Side-chain swaps in a minibinder against a DUF503 protein

The starting design is a 75-residue minibinder that lays two helices across the strands and adjoining loops of its target, a DUF503 domain-containing protein.

Target sequence: MVLGLLELELHLPYCNSLKSKRKIVKSIIHKVRNRYNVSISEMDNNDLWQRTLIGISCVSKTENNVKNLFEKIEKEIFDTHLVNKIDKKISIFDSRI

Starting design: MKKKKETAKEVKQDIKDATALVIRVANKMIKKLDSLDKKKRKRTLILIAGMLEQHIKQYKILKKELKEAEKREKN

Here is the predicted structure of the unmutated complex.
């Protein structure tokens, strides 16, 4: 079994209020949570209107399953055209190691 | 082509492996909490909570697969 953690730091170039940021981030989280077998949460809710950090976790049988799932989720997030990637961190843990 | 179905023994092993893995990773993250600043500690706690939530969801799926495998192995 494999555990994957994906941390995405995102830029919201068109966001002009904290209320607007919360709406956009909540929409992304809700959509991903409903479509994929993952946990997804906002990890940093500071006062920056144009920045957020999202954490995603997945458990699957193989590393390839985890990586493929994360690629699908990233594509869906960035295809909104509401956010840009600032940084990405992937951590992979295998039960046999 | 459909993948080969796992045996009940294999699904039981998957449950054990997933559970042990999540506990091991959570424990590693917990050990680091006191060394983190306030902001990073909050982020780490949120990530731990998400990981535990995901494990519960995955356990429910694997439990269903176990019941199906047990039915296939009954004569």

All structures and outcomes here are model predictions, untested by experiment.

On the binder's first helix, L21 and V25 rest against target L3 and F93, while R24 reaches the target's C-terminal backbone. The second helix runs from target M43 and D44, past L5 and S39, to N37 and V59. Each design is built on and compared with the current lead, initially the starting design, and swaps carry forward only when they improve on it.

The D17S/R24L/K42E variant should bind far less tightly than the current lead, by prediction. The original side chains touch target M1 (D17) and hydrogen-bond to the backbone of target D94 and I97 (R24) and to target N45 (K42). The variant cannot be placed reliably on the target, so which loss matters is unclear.

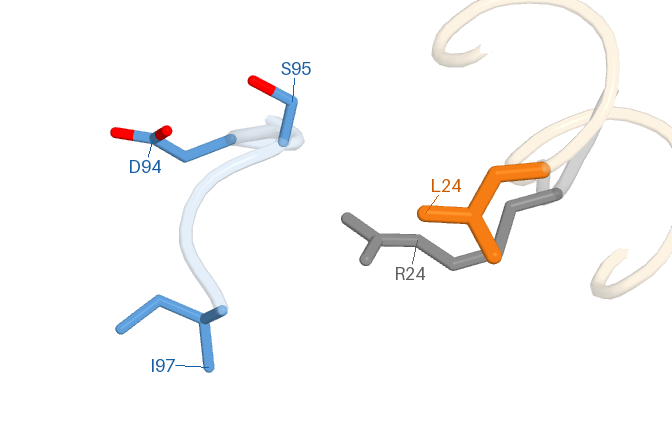
R24L beside target D94, S95 and I97, with the old side chain gray, the new one orange and target residues blue. The close-ups each come from a single predicted structure, whose polar contacts are dashed; the description keeps to bonds found in a majority of the models.

The Q58N variant shows essentially unchanged predicted binding. The shorter amide, on the second helix, keeps the hydrogen bond to target N37 but no longer reaches target V59, apparently at little cost.

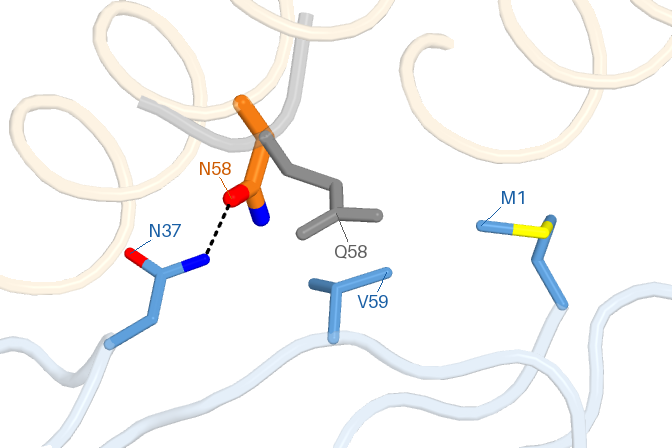
Q58N beside target N37 and V59.

The binder with K39F/L47N/L62T is predicted to underperform the current lead badly. Both K39 and R43 lose their salt bridges to target D44, polar N47 only grazes the target M43 that leucine lay against, and T62 gives up a faint touch on target M1. Lost charge pairing and lost hydrophobic packing could both contribute.

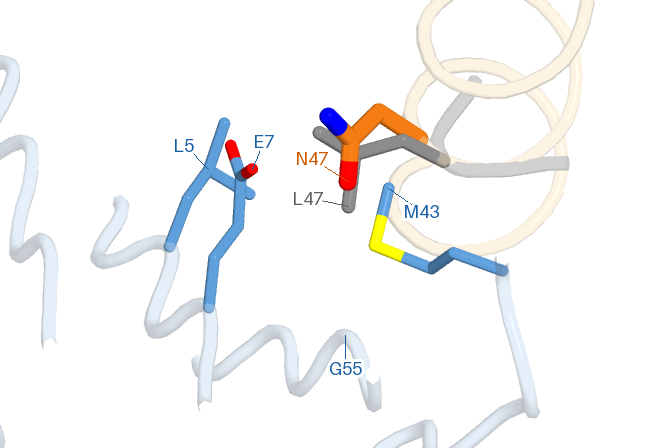
L47N beside target L5, E7 and M43.

With Q58L, the binder is expected to bind much as before. Leucine keeps the contact with target V59 and gives up the hydrogen bond to target N37, the reverse of asparagine's trade. Neither contact seems essential by itself.

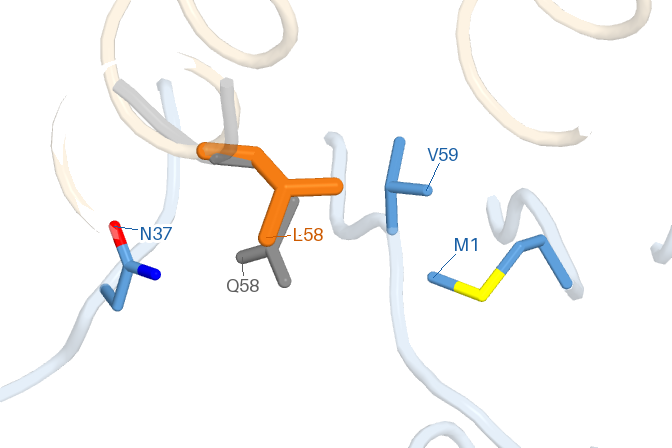
Q58L beside target N37 and V59.

The K42M/L47M/E53D variant should, in the model, bind about as well as the current lead. Flexible, nonpolar M47 spreads over target L5, E7, M43 and G55, while M42 and D53 lose hydrogen bonds to target N45 and S39, respectively. Gains and losses may cancel, or each may be small.

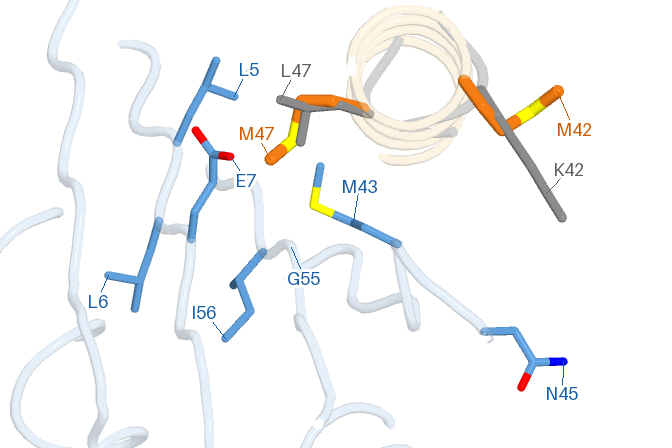
L47M and K42M beside target L5, E7, M43 and N45.

The L47K variant shows far poorer predicted binding. Lysine still lies against target M43 and even adds a salt bridge to target E7. Stripping water from a charge in this largely hydrophobic spot probably costs more than the bridge repays.

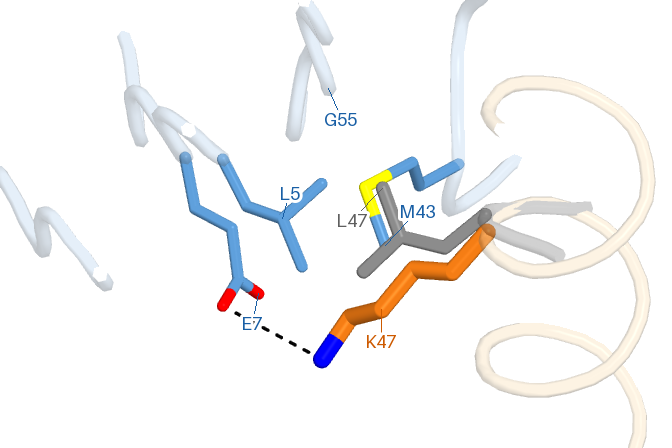
L47K beside target E7 and M43.

The binder with E6G/R24I/K42S falls far behind the current lead in computed binding. The salt bridge from E6 to target K61 disappears, as do the hydrogen bonds from R24 to target D94 and I97 and from K42 to target N45. An earlier design tolerates losing K42, which casts suspicion on the other two swaps.

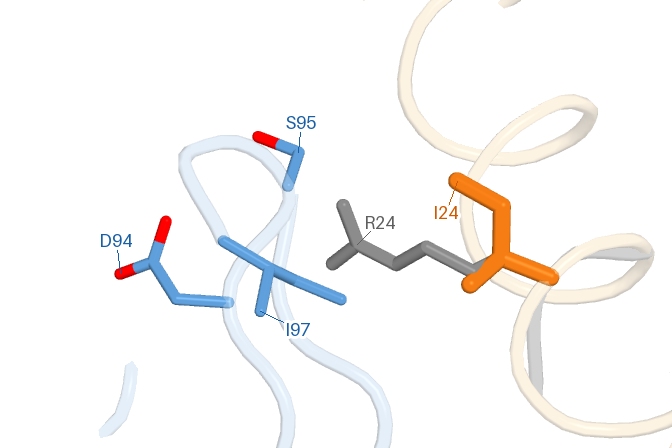
R24I beside target D94, S95 and I97.

With E6D/R24H/R43Q, the binder is predicted to bind far less avidly. D6 preserves the bridge to target K61, but the shorter H24 makes no lasting contact. Neutral Q43 still lies on target M43 and L53 without bridging to D44. The two lost arginines are the likelier causes.

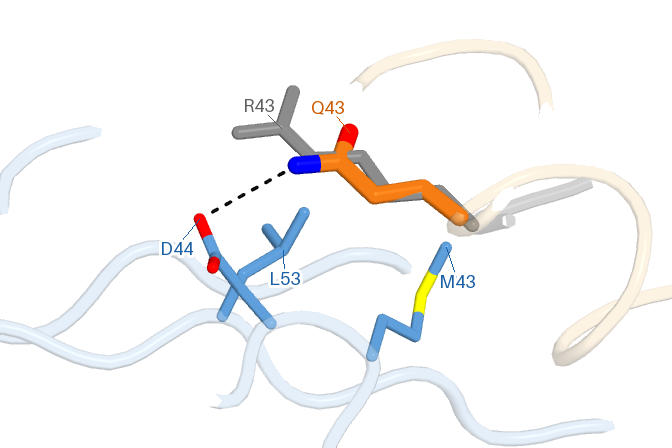
R43Q beside target M43, D44 and L53.

The A18W/V25A/K39I variant should bind much less tightly than the current lead, as modelled. Bulky W18 reaches beyond target M1 to V59, and binder Q58 loses its hydrogen bond to target N37. Small A25 keeps target F93 but leaves L3, and I39 cannot pair with target D44. Crowding, a cavity and a missing charge are all plausible explanations.

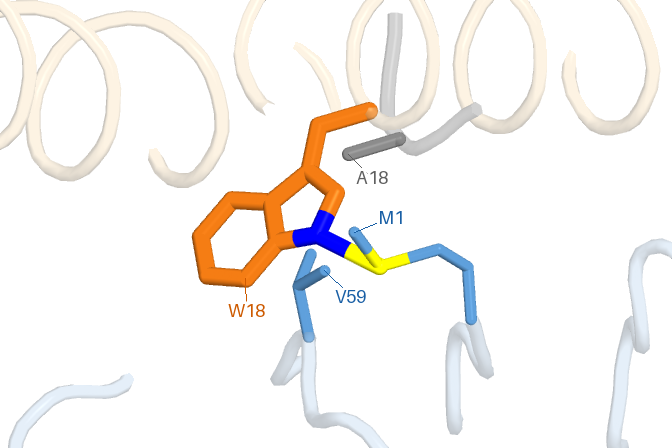
A18W beside target M1 and V59.

The R43L variant shows much weaker predicted binding. Leucine touches target M43 and D44 but loses target L53 and the salt bridge. Further along the helix, I46 leaves target M43, and E53 and Q54 lose their hydrogen bonds to target S39. This single swap suggests that arginine helps seat the whole second helix.

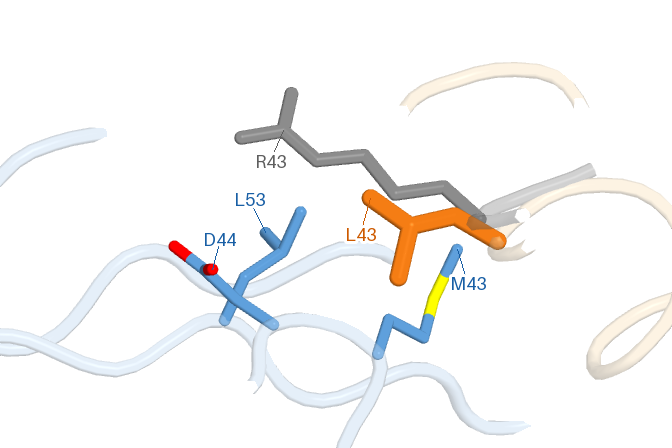
R43L beside target M43, D44 and L53.

The binder with R24K/K57R/I61L underperforms the current lead in the prediction. K24 bonds to the backbone of target I97 but not D94, perhaps because one amine cannot span what arginine's forked tip can. R57 adds a hydrogen bond to target N37, which position 61 still only brushes. The bonds from E53 and Q54 to target S39 also go, so lysine may not be solely responsible.

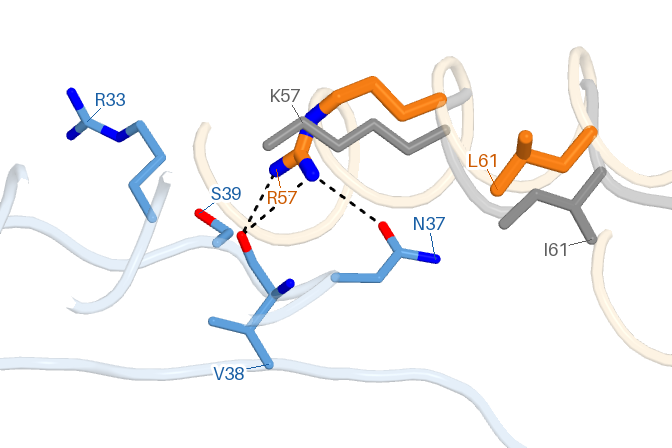
K57R and I61L beside target R33, N37 and V38.

With K28E, the binder may well bind more avidly, the model predicts, and this design becomes the current lead. Neither side chain at this first-helix position holds a contact with the target, so the contacts do not explain the gain. One possibility is a better charge balance on a very lysine-rich binder.

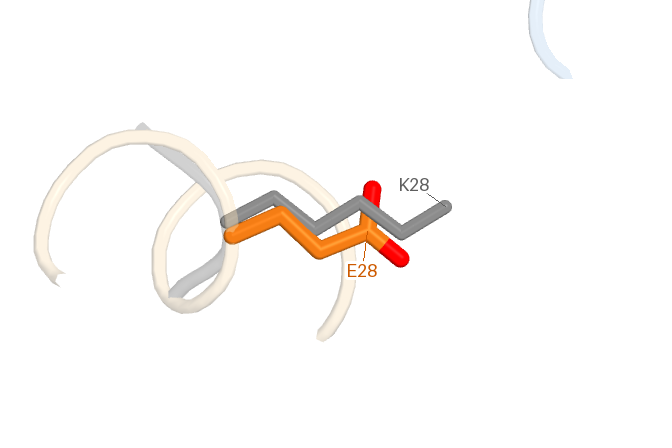
K28E, with no target residue near enough to draw.

The R43K/E53D/Q54E variant is expected to bind far less tightly than the current lead. K43 rests on target M43 and L53 but, despite its charge, does not bridge to D44. D53 keeps a hydrogen bond to target S39. E54 loses its bonds to target N37, gains one to the backbone of target V59, and sets a charge against target V38 and C58. Binder K57 also ends up near the like-charged target R33. The missing bridge and awkward charges may all contribute.

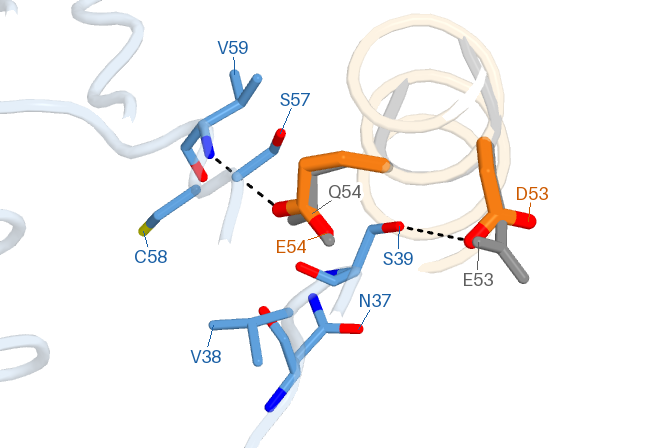
Q54E and E53D beside target N37, V38, S39 and V59.

The A26V/M51I/Q54I variant shows better predicted binding and becomes the current lead, with K28E retained. V26 stays clear of the target, and I51 covers target L3 and L5 as methionine did. I54 gives up glutamine's hydrogen bonds and fits against target N37, V38, S57 and C58, while binder G50 gains a backbone hydrogen bond to target S57. Compact hydrophobic side chains may let the helix settle closer, though no swap is isolated here.

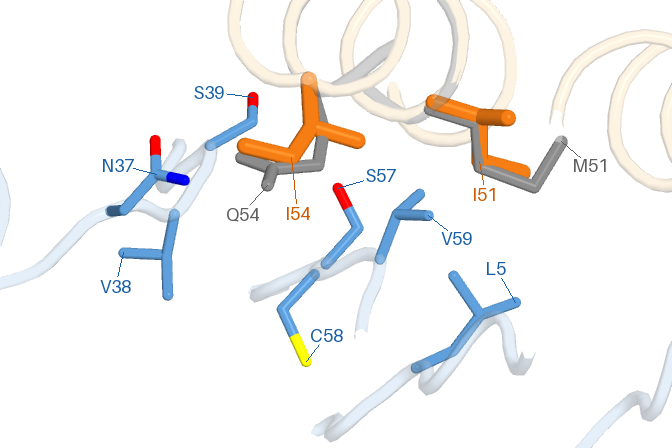
Q54I and M51I beside target L5, V38, S57 and C58.

The binder with M1S/A18L/Q58N roughly matches the current lead in computed binding. Its first residue stays off the interface, L18 adds target V59 to its contact with target M1, and N58 keeps both target N37 and V59. The extra packing brings no evident benefit.

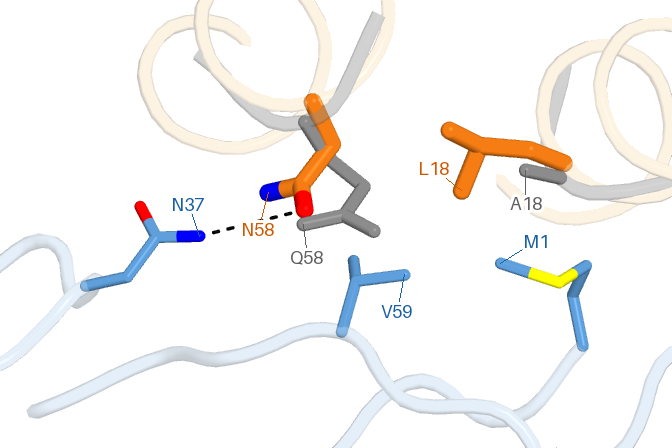
Q58N and A18L beside target M1, N37 and V59.

With Q58N alone, now on the current lead, the binder is predicted to bind about as before. N58 holds target N37 and releases V59, while I54 loses target C58 and K57 its bond to the backbone of target V38. This end of the interface appears forgiving.

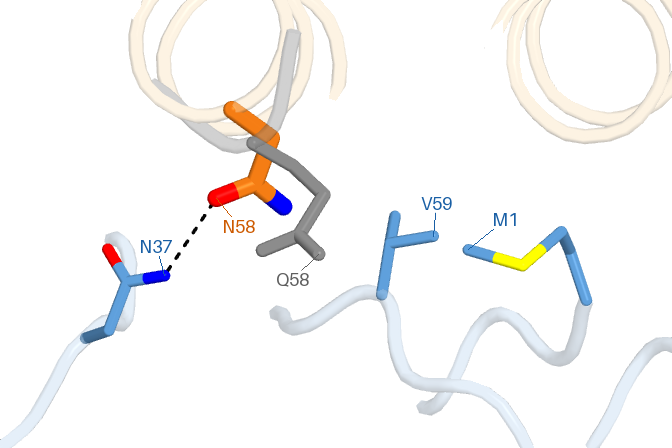
Q58N beside target M1, N37 and V59.

The N27G variant should bind about as well as the current lead, according to the model. Position 27 has no stable target contact either way. Glycine can loosen a helix, and K57 loses its bond to target V38, but no clear penalty follows.

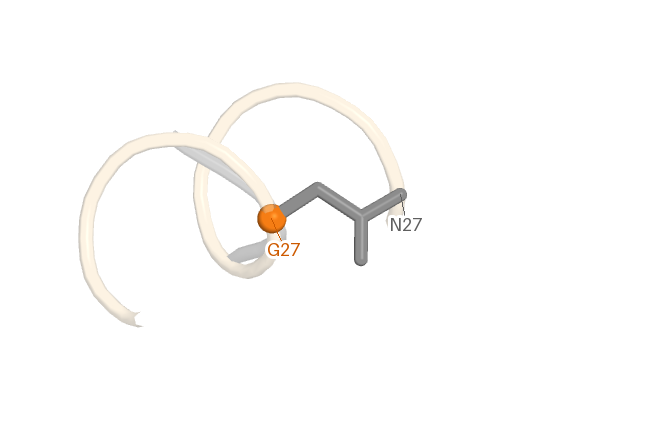
N27G, with no target residue near enough to draw.

The best design overall carries A26V/K28E/M51I/Q54I. It is predicted to bind far better than the starting design, and its interface is modelled with confidence.

Final design: MKKKKETAKEVKQDIKDATALVIRVVNEMIKKLDSLDKKKRKRTLILIAGILEIHIKQYKILKKELKEAEKREKN

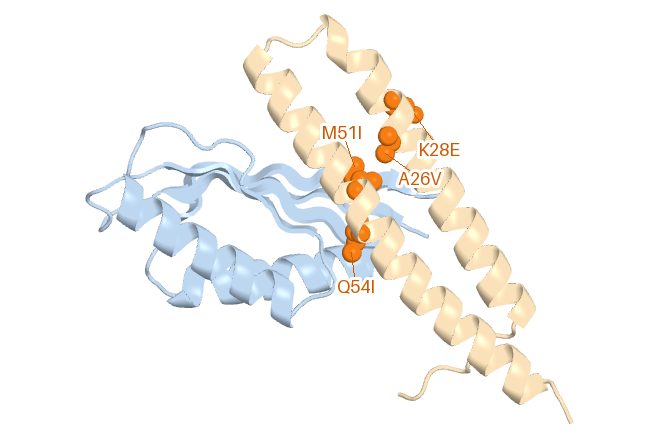
The final complex, with the target pale blue, the binder pale orange and the side chains that differ from the start as orange spheres.

The predictions favor a binder that covers this target's strands with nonpolar side chains: L21 and V25 on target L3 and F93, I46 and L47 on target M43, I51 on target L3 and L5, and I54 on target V38 and C58. Among them, G50 brings the backbone within bonding distance of target S39 and S57. Two arginines appear to anchor the patch, R43 at target D44 and R24 at the backbone of target D94 and I97, although only R43 is tested alone. Glutamate is favored over lysine at binder position 28, and position 58 accepts glutamine, asparagine or leucine. The predictions argue against replacing either arginine, against lysine at 47 even when it makes a salt bridge and, less certainly, against asparagine at 47, glutamate at 54 or a hydrophobic side chain at 39.